Editing a minibinder against a Listeria head-tail adaptor protein

The target is a head-tail adaptor protein from Listeria, possibly a single domain of it. Its site combines a largely nonpolar helix face, strands bearing several acidic side chains, and nearby loops. All structures and binding effects described here are computed predictions rather than measurements.

Target sequence: MQKVNHDYFNDGVLYYGALKTVRDDNRKRSEDVFIEQGKLFYQEMSVREQDYMLVNAIGGNLTLKIKTPYRKEAQVYQKVKIGTDIYDVITIDPDRNIRLFWYLEKSGDDNE

Starting binder, 71 residues: SLEALEARENAIKEYLSQVASRYRHYSEQLEASGSPAEKAALRQKLEELLQKAKEGVAEWRATKRQIRRAQ

Structure prediction before any mutation:
């Protein structure tokens, strides 16, 4: 009898990377550009009470919890792009390097 | 130096990631336990991890202030 793996990463694609300020010397302008460093299929997760307790202790505002396959290069100091939305990474739970749980806060909230 | 402060900020974020992983792990064990004594011990571990998260955030905020002053 074969056990079925219930990790279905079929809700979409995320990109992880960095925002970089790019200066166009010919036009003397600067803008933030998302520099993709990798991509992963993801599964959206239901948020539980314990998730809010953890994120509140970290001082974040949890707006999205997702699960992805494990990727060594995914780092807590990166940004996440899904569609046109940019998210800040509150934290990543690497789950013994089996899979990643991403705790995300949508960018555009006033965090200054 | 600014480079050293930025490295410390990243290290604190990585530490908080490990705290989150342990927190989820003990949370799962708490949900699966049928033993009142085991549940009480697990709740204590969860509270200790929340305190470690709060302390790590305080260090992170202090490091961010130092980075702003160095810029």
């Amino acid at each position: 009898m074969q056990k079925v793996n219930h990790d279905y990463f079929n809700d979409g694609v995320l990109y992880y990377g960095a925002l970089k300020t790019v200066r166009d010397d010919n036009r003397k302008r600067s803008e933030d550009v998302f520099i993709e460093q990798g991509k992963l299929f993801y599964q959206e997760m239901s948020v539980r009470e314990q998730d809010y307790m953890l994120v509140n202790a970290i001082g974040g505002n949890l707006t999205l919890k997702i699960k992805t396959p494990y990727r060594k290069e995914a780092q807590v100091y990166q940004k996440v792009k899904i569609g046109t939305d940019i998210y800040d990474v509150i934290t990543i739970d690497p789950d013994r390097n089996i899979r990643l749980f991403w705790y995300l806060e949508k960018s555009g909230d006033d965090n200054e | 130096s600014l480079e050293a402060l930025e490295a410390r900020e990243n290290a604190i974020k990585e530490y908080l990631s490990q705290v989150a992983s342990r927190y989820r792990h003990y949370s799962e064990q708490l949900e699966a336990s049928g033993s009142p004594a085991e549940k009480a011990a697990l709740r204590q571990k969860l509270e200790e991890l929340l305190q470690k998260a709060k302390e790590g955030v305080a260090e992170w905020r202090a490091t961010k202030r130092q980075i702003r002053r160095a810029q």

At the start, binder helix 1 runs from the target's V76 and Y77 past its I92, D93 and D95, while binder helix 2 rests on the target helix at M53, A57 and I58. Each mutant is made from the best design so far, called the reference, and compared with it. All edits are on the binder.

With R24K in place, the binder is predicted to bind far worse. In the reference, R24 on helix 1 forms salt bridges with target D93 and D95 and lies against F101. Lysine keeps the charge, yet the mutant cannot be placed reliably on the target. This suggests that arginine's broad, flat guanidinium group matters beyond its charge. R24 stays.

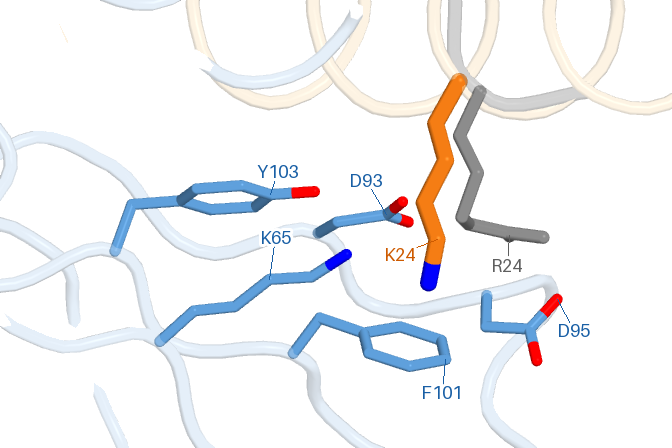
R24K laid onto the earlier pose, with the old side chain gray, the new one orange, and target residues including D93, D95 and F101 blue. These views use one predicted model apiece and draw its polar contacts as dashes; the text goes by what most predictions agree on, which may be fewer bonds.

E14L on helix 1: predicted binding is down against the reference. E14 has no stable partner, whereas leucine leans on target V76, and binder K13 gains a hydrogen bond to the V76 backbone. These added contacts do not explain the decline. The edit is dropped.

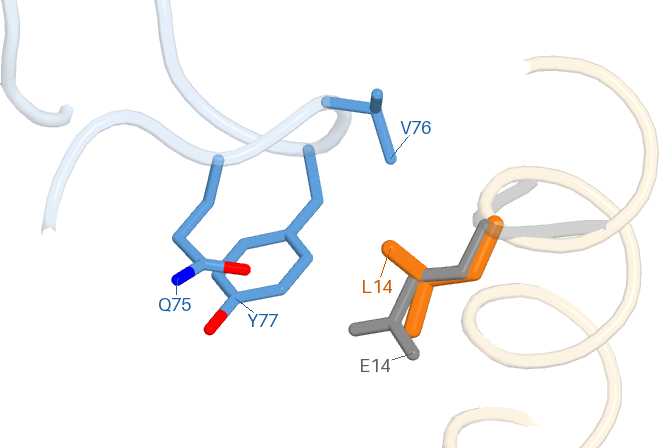
E14L beside target Q75, V76 and Y77.

The H25Y/E31N/V57L mutant seems, as modelled, to bind far less strongly than the reference. Beforehand, H25 on helix 1 makes no lasting contact, E31 pairs with target R48, and V57 on helix 2 sits against target I58. The mutant has no dependable pose. A lost charge pair or a poorly fitting leucine could be responsible, but the edits cannot be separated, and none is kept.

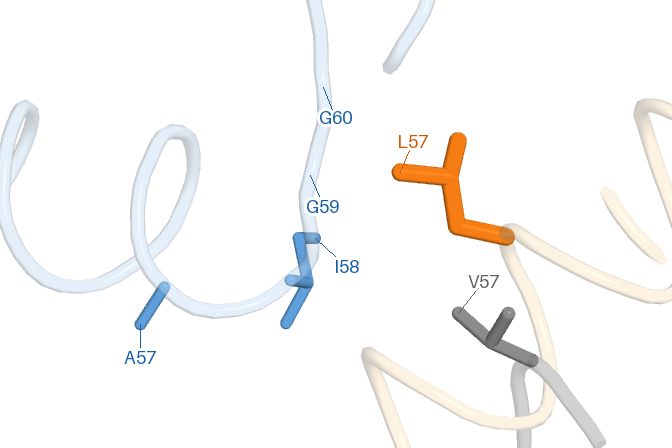
V57L near target A57, I58, G59 and G60.

Swapped into the reference, A53V boosts predicted binding. Alanine on helix 2 only grazes target A57 and I58, while valine packs against both. Its extra methyl groups probably fill a gap along this nonpolar helix face. This mutant becomes the reference.

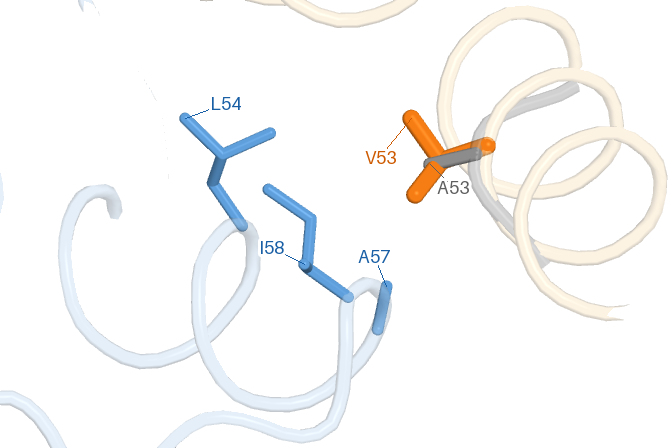
A53V with target L54, A57 and I58.

Carrying N10S/L30Y/V57M, the binder is expected to bind far worse. On helix 1, N10 and L30 only brush target Y77 and Q50 respectively, while V57 on helix 2 contacts target I58. No trustworthy pose emerges for the mutant. This is another decline with a longer side chain at 57, which hints at limited room there, though the accompanying edits could equally be the cause. The reference stands.

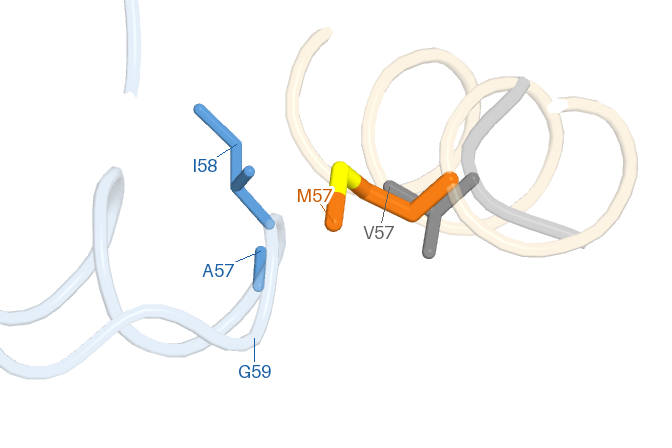
V57M laid onto the earlier pose, near target A57, I58 and G59.

R24H/E31Y/V53I on the binder: computed binding is down. H24 hydrogen-bonds to target D93 and still meets F101, but this shorter, mostly neutral side chain loses the salt bridges to D93 and D95. Y31 trades a salt bridge with target R48 for a glancing touch, and I53 keeps valine's packing partners. The lost charge pairs are a likely cause, though no edit is isolated. All are dropped.

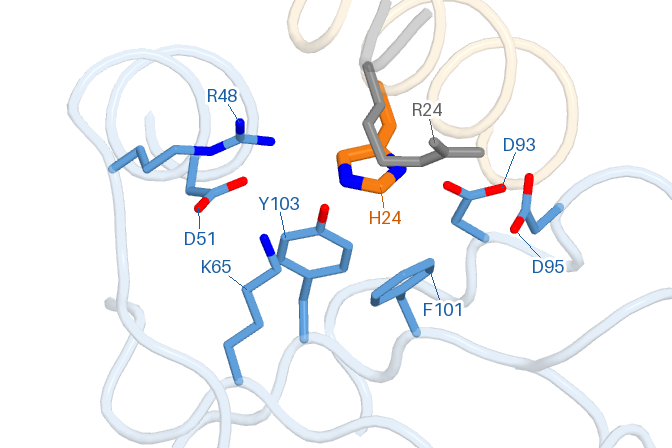
R24H among target residues including D93, D95, F101 and Y103.

The A20I/R22A/K52L mutant appears in the prediction to bind far more strongly than the reference. A20 on helix 1 hardly reaches target L54, T91 and D93, whereas isoleucine settles against L54, D93 and Y103, between the target's helix and strands. Positions 22 and 52 have no steady contact before or after. On helix 2, W60 now lies against target E105, and K64 forms a salt bridge with it. Filling the space at 20 is the most direct explanation, but the other edits may contribute. All three enter the reference.

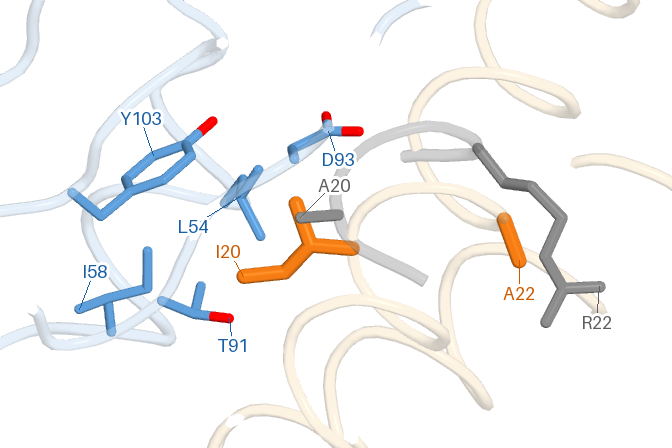
A20I and R22A, with target residues including L54, D93 and Y103.

Introducing L16Y/I20W/V57L severely impairs predicted binding. In the reference, L16 on helix 1 rests on target T91, I20 sits by target L54 and Y103, and V57 meets target I58. Each edit enlarges a side chain that is already in contact, so crowding is plausible, although there is no reliable pose to confirm it. None is carried forward.

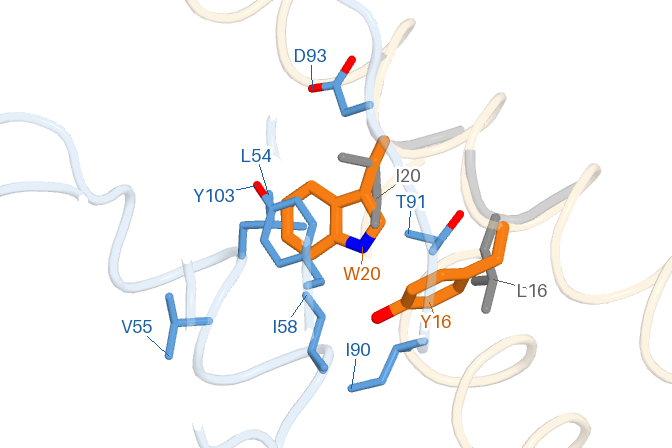
I20W and L16Y laid onto the earlier pose, near target L54, I58, T91 and Y103.

With I20H/Y23H/W60R, the binder is modelled as binding far worse. Besides the packing at I20, the reference has Y23 on helix 1 hydrogen-bonding to target D51 and lying against D51 and L54, and W60 on helix 2 covering target I90 and E105. The mutant's placement is too uncertain to read contacts from. Polar histidines may suit the surface around L54 poorly, but no single edit can be blamed. The reference is unchanged.

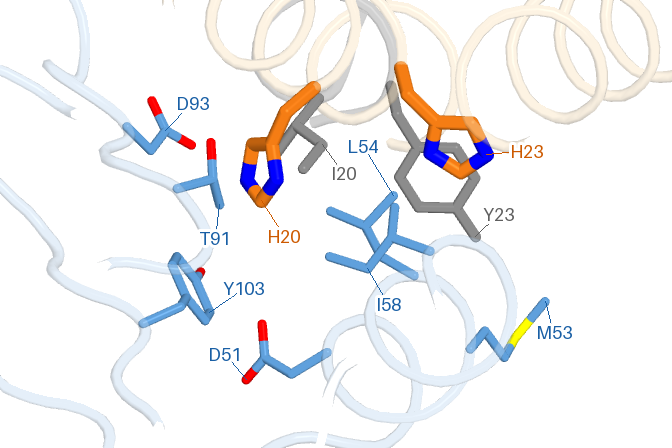
I20H and Y23H with target residues including D51, L54 and Y103.

W60H alone: predicted binding is about level with the reference. Tryptophan's packing on target I90 and E105 gives way to faint contact with V89, I90 and E105. The large ring therefore seems to add little that a smaller one cannot. The reference keeps W60.

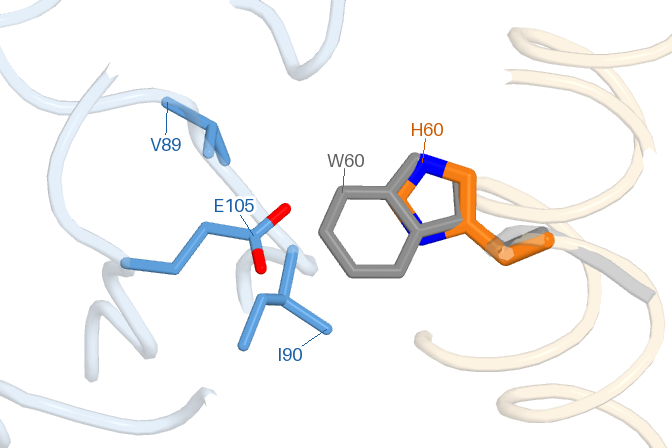
W60H beside target V89, I90 and E105.

The S17H/S21D/W60D mutant is computed to bind far less strongly than the reference. On helix 1, S17 hydrogen-bonds to the backbone of target I92 and, through its own backbone, to T91; histidine merely skims D93 and P94. S21 hydrogen-bonds to target D93, whereas aspartate sets a like charge next to it. D60 has no stable contact, and binder K13 loses its hold on target V76 and V89. Bulk at 17 and repulsion at 21 probably disturb the close fit along the strand, though each edit's share is unknown. All are discarded.

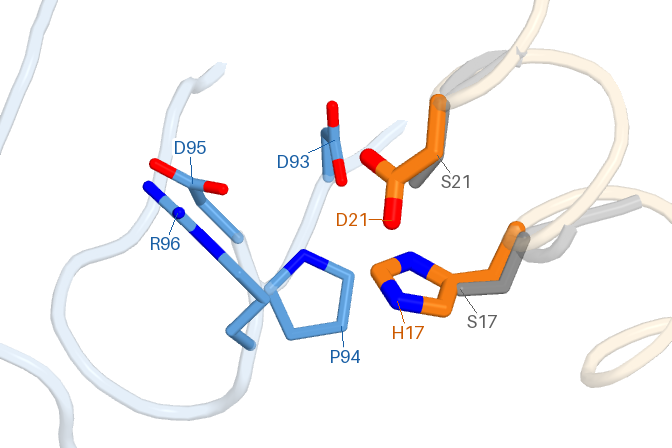
S17H and S21D, with the old binder laid onto the new pose, near target D93, P94, D95 and R96.

Placed in the reference, R61S weakens predicted binding. R61 on helix 2 forms a salt bridge with target E105 and a hydrogen bond to the G59 backbone. Serine instead hydrogen-bonds to target N61, which binder W60 now also touches. These contacts apparently do not make up for arginine's reach and charge, and R61 stays.

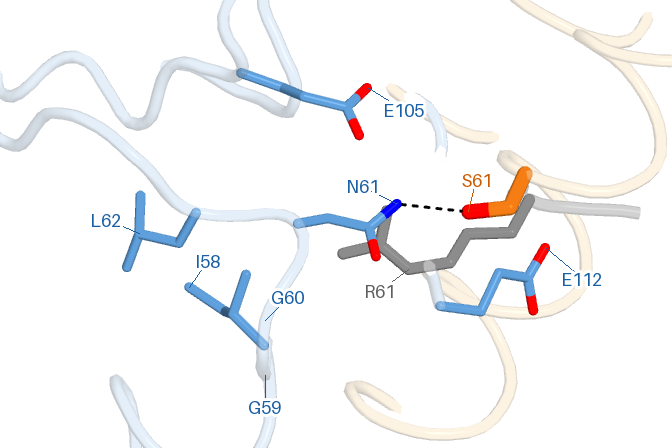
R61S with target residues including G59, N61 and E105.

With K13L in place, the binder is expected to bind worse. K13 on helix 1 packs against target V76 and hydrogen-bonds to the V76 and V89 backbones, while its own backbone bonds to T91. Leucine holds none of these. The pose shifts, and although binder R24 gains packing on target D93, L16 and S17 lose their contacts with target T91, and S17 its bond to I92. Lysine's amino group seems to help keep the helix in register, so its loss is felt a turn away. K13 is retained.

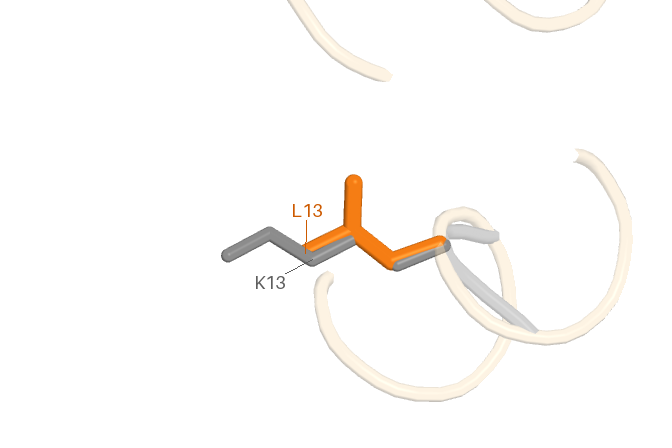
K13L, with the old binder laid onto the new pose and no target residue near enough to draw.

R68V on helix 2: modelled binding is down against the reference. Neither side chain touches the target consistently, so the contacts leave this result unexplained. The edit is not kept.

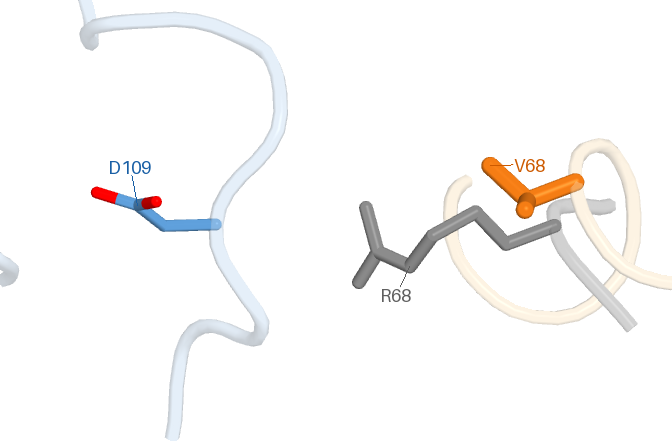
R68V with target D109.

The W60R mutant seems, by prediction, to bind more strongly than the reference. Arginine preserves the packing on target I90 and forms a salt bridge with E105, while binder R61 gives up its own bridge to E105. Since histidine here makes little difference, the gain probably comes from a long side chain delivering positive charge. The earlier decline with I20H/Y23H/W60R now points toward the histidine edits. W60R joins the reference.

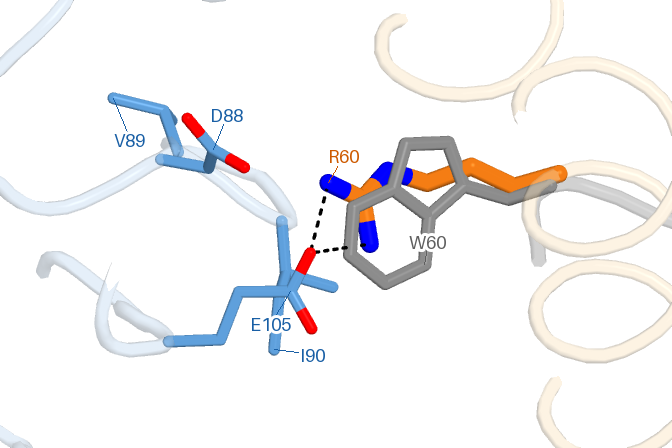
W60R beside target D88, V89, I90 and E105.

Swapped into the reference, N10R/S21W/R68S sharply reduces predicted binding. Position 10 contacts target Y77 either way. W21 replaces serine's hydrogen bond to target D93 with packing across L54, T91, I92, D93 and Y103, plus hydrogen bonds to T91 and the I92 backbone. S68 loses the salt bridge that R68 makes with target D110 in this reference. The pose shifts: binder I20 gains target I58 and S17 gains a hydrogen bond to T91, but T91 loses the packing of L16 and its bonds to the K13 and S17 backbones. Tryptophan may win its contacts by displacing the helix, though it is not tested alone. The edits are dropped.

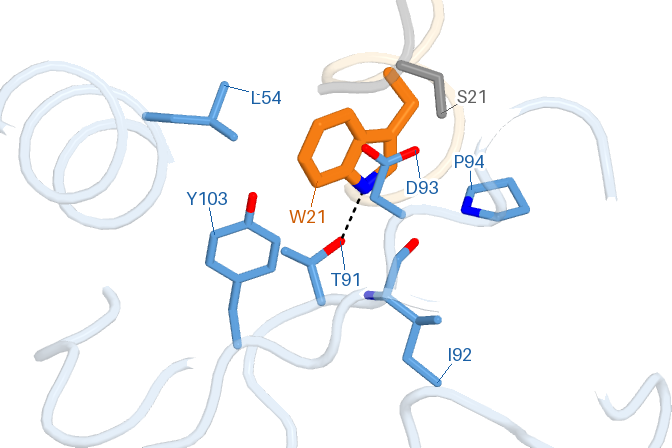
S21W among target residues including L54, T91, I92, D93 and Y103.

The best design overall is A20I/R22A/K52L/A53V/W60R. It is predicted to bind far better than the start, and its interface is modelled with confidence.

Final sequence: SLEALEARENAIKEYLSQVISAYRHYSEQLEASGSPAEKAALRQKLEELLQLVKEGVAERRATKRQIRRAQ

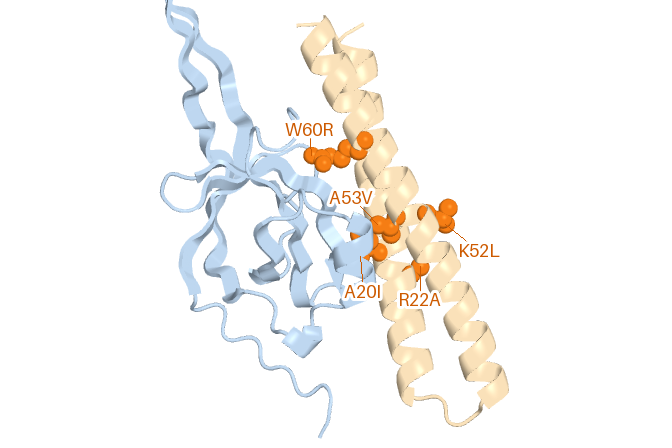
The final complex, with the target pale blue, the binder pale orange, and side chains that differ from the start as orange spheres.

Against this target, the predictions favor a nonpolar center of moderately sized, branched side chains: binder I20 against target L54 and Y103, V53 against L54, A57 and I58, and V57 against I58. Binder L16 on target T91 and Y23 on D51 and L54 border that center. Along helix 1 they favor specific polar partners: lysine at 13 for the target's V76 and V89 backbones, small serines at 17 and 21 for T91, I92 and D93, and arginine at 24 for D93 and D95. On helix 2 they favor long, positive side chains, with R60, K64 and R68 facing the acidic patch of target D88, E105 and D110, and R61 retained alongside.

Single edits argue against lysine at 24, leucine at 13 or 14, and giving up arginine at 61 or 68. With less certainty, since the evidence comes from combined edits, the predictions also disfavor bulky rings at 16, 17, 20 and 21, histidine at 23 or 24, longer side chains at 57, and negative charge at 21 or 60. Added contacts are not enough in themselves: the favored designs fill gaps and complement the target's charge while keeping the hydrogen bonds of helix 1 in place.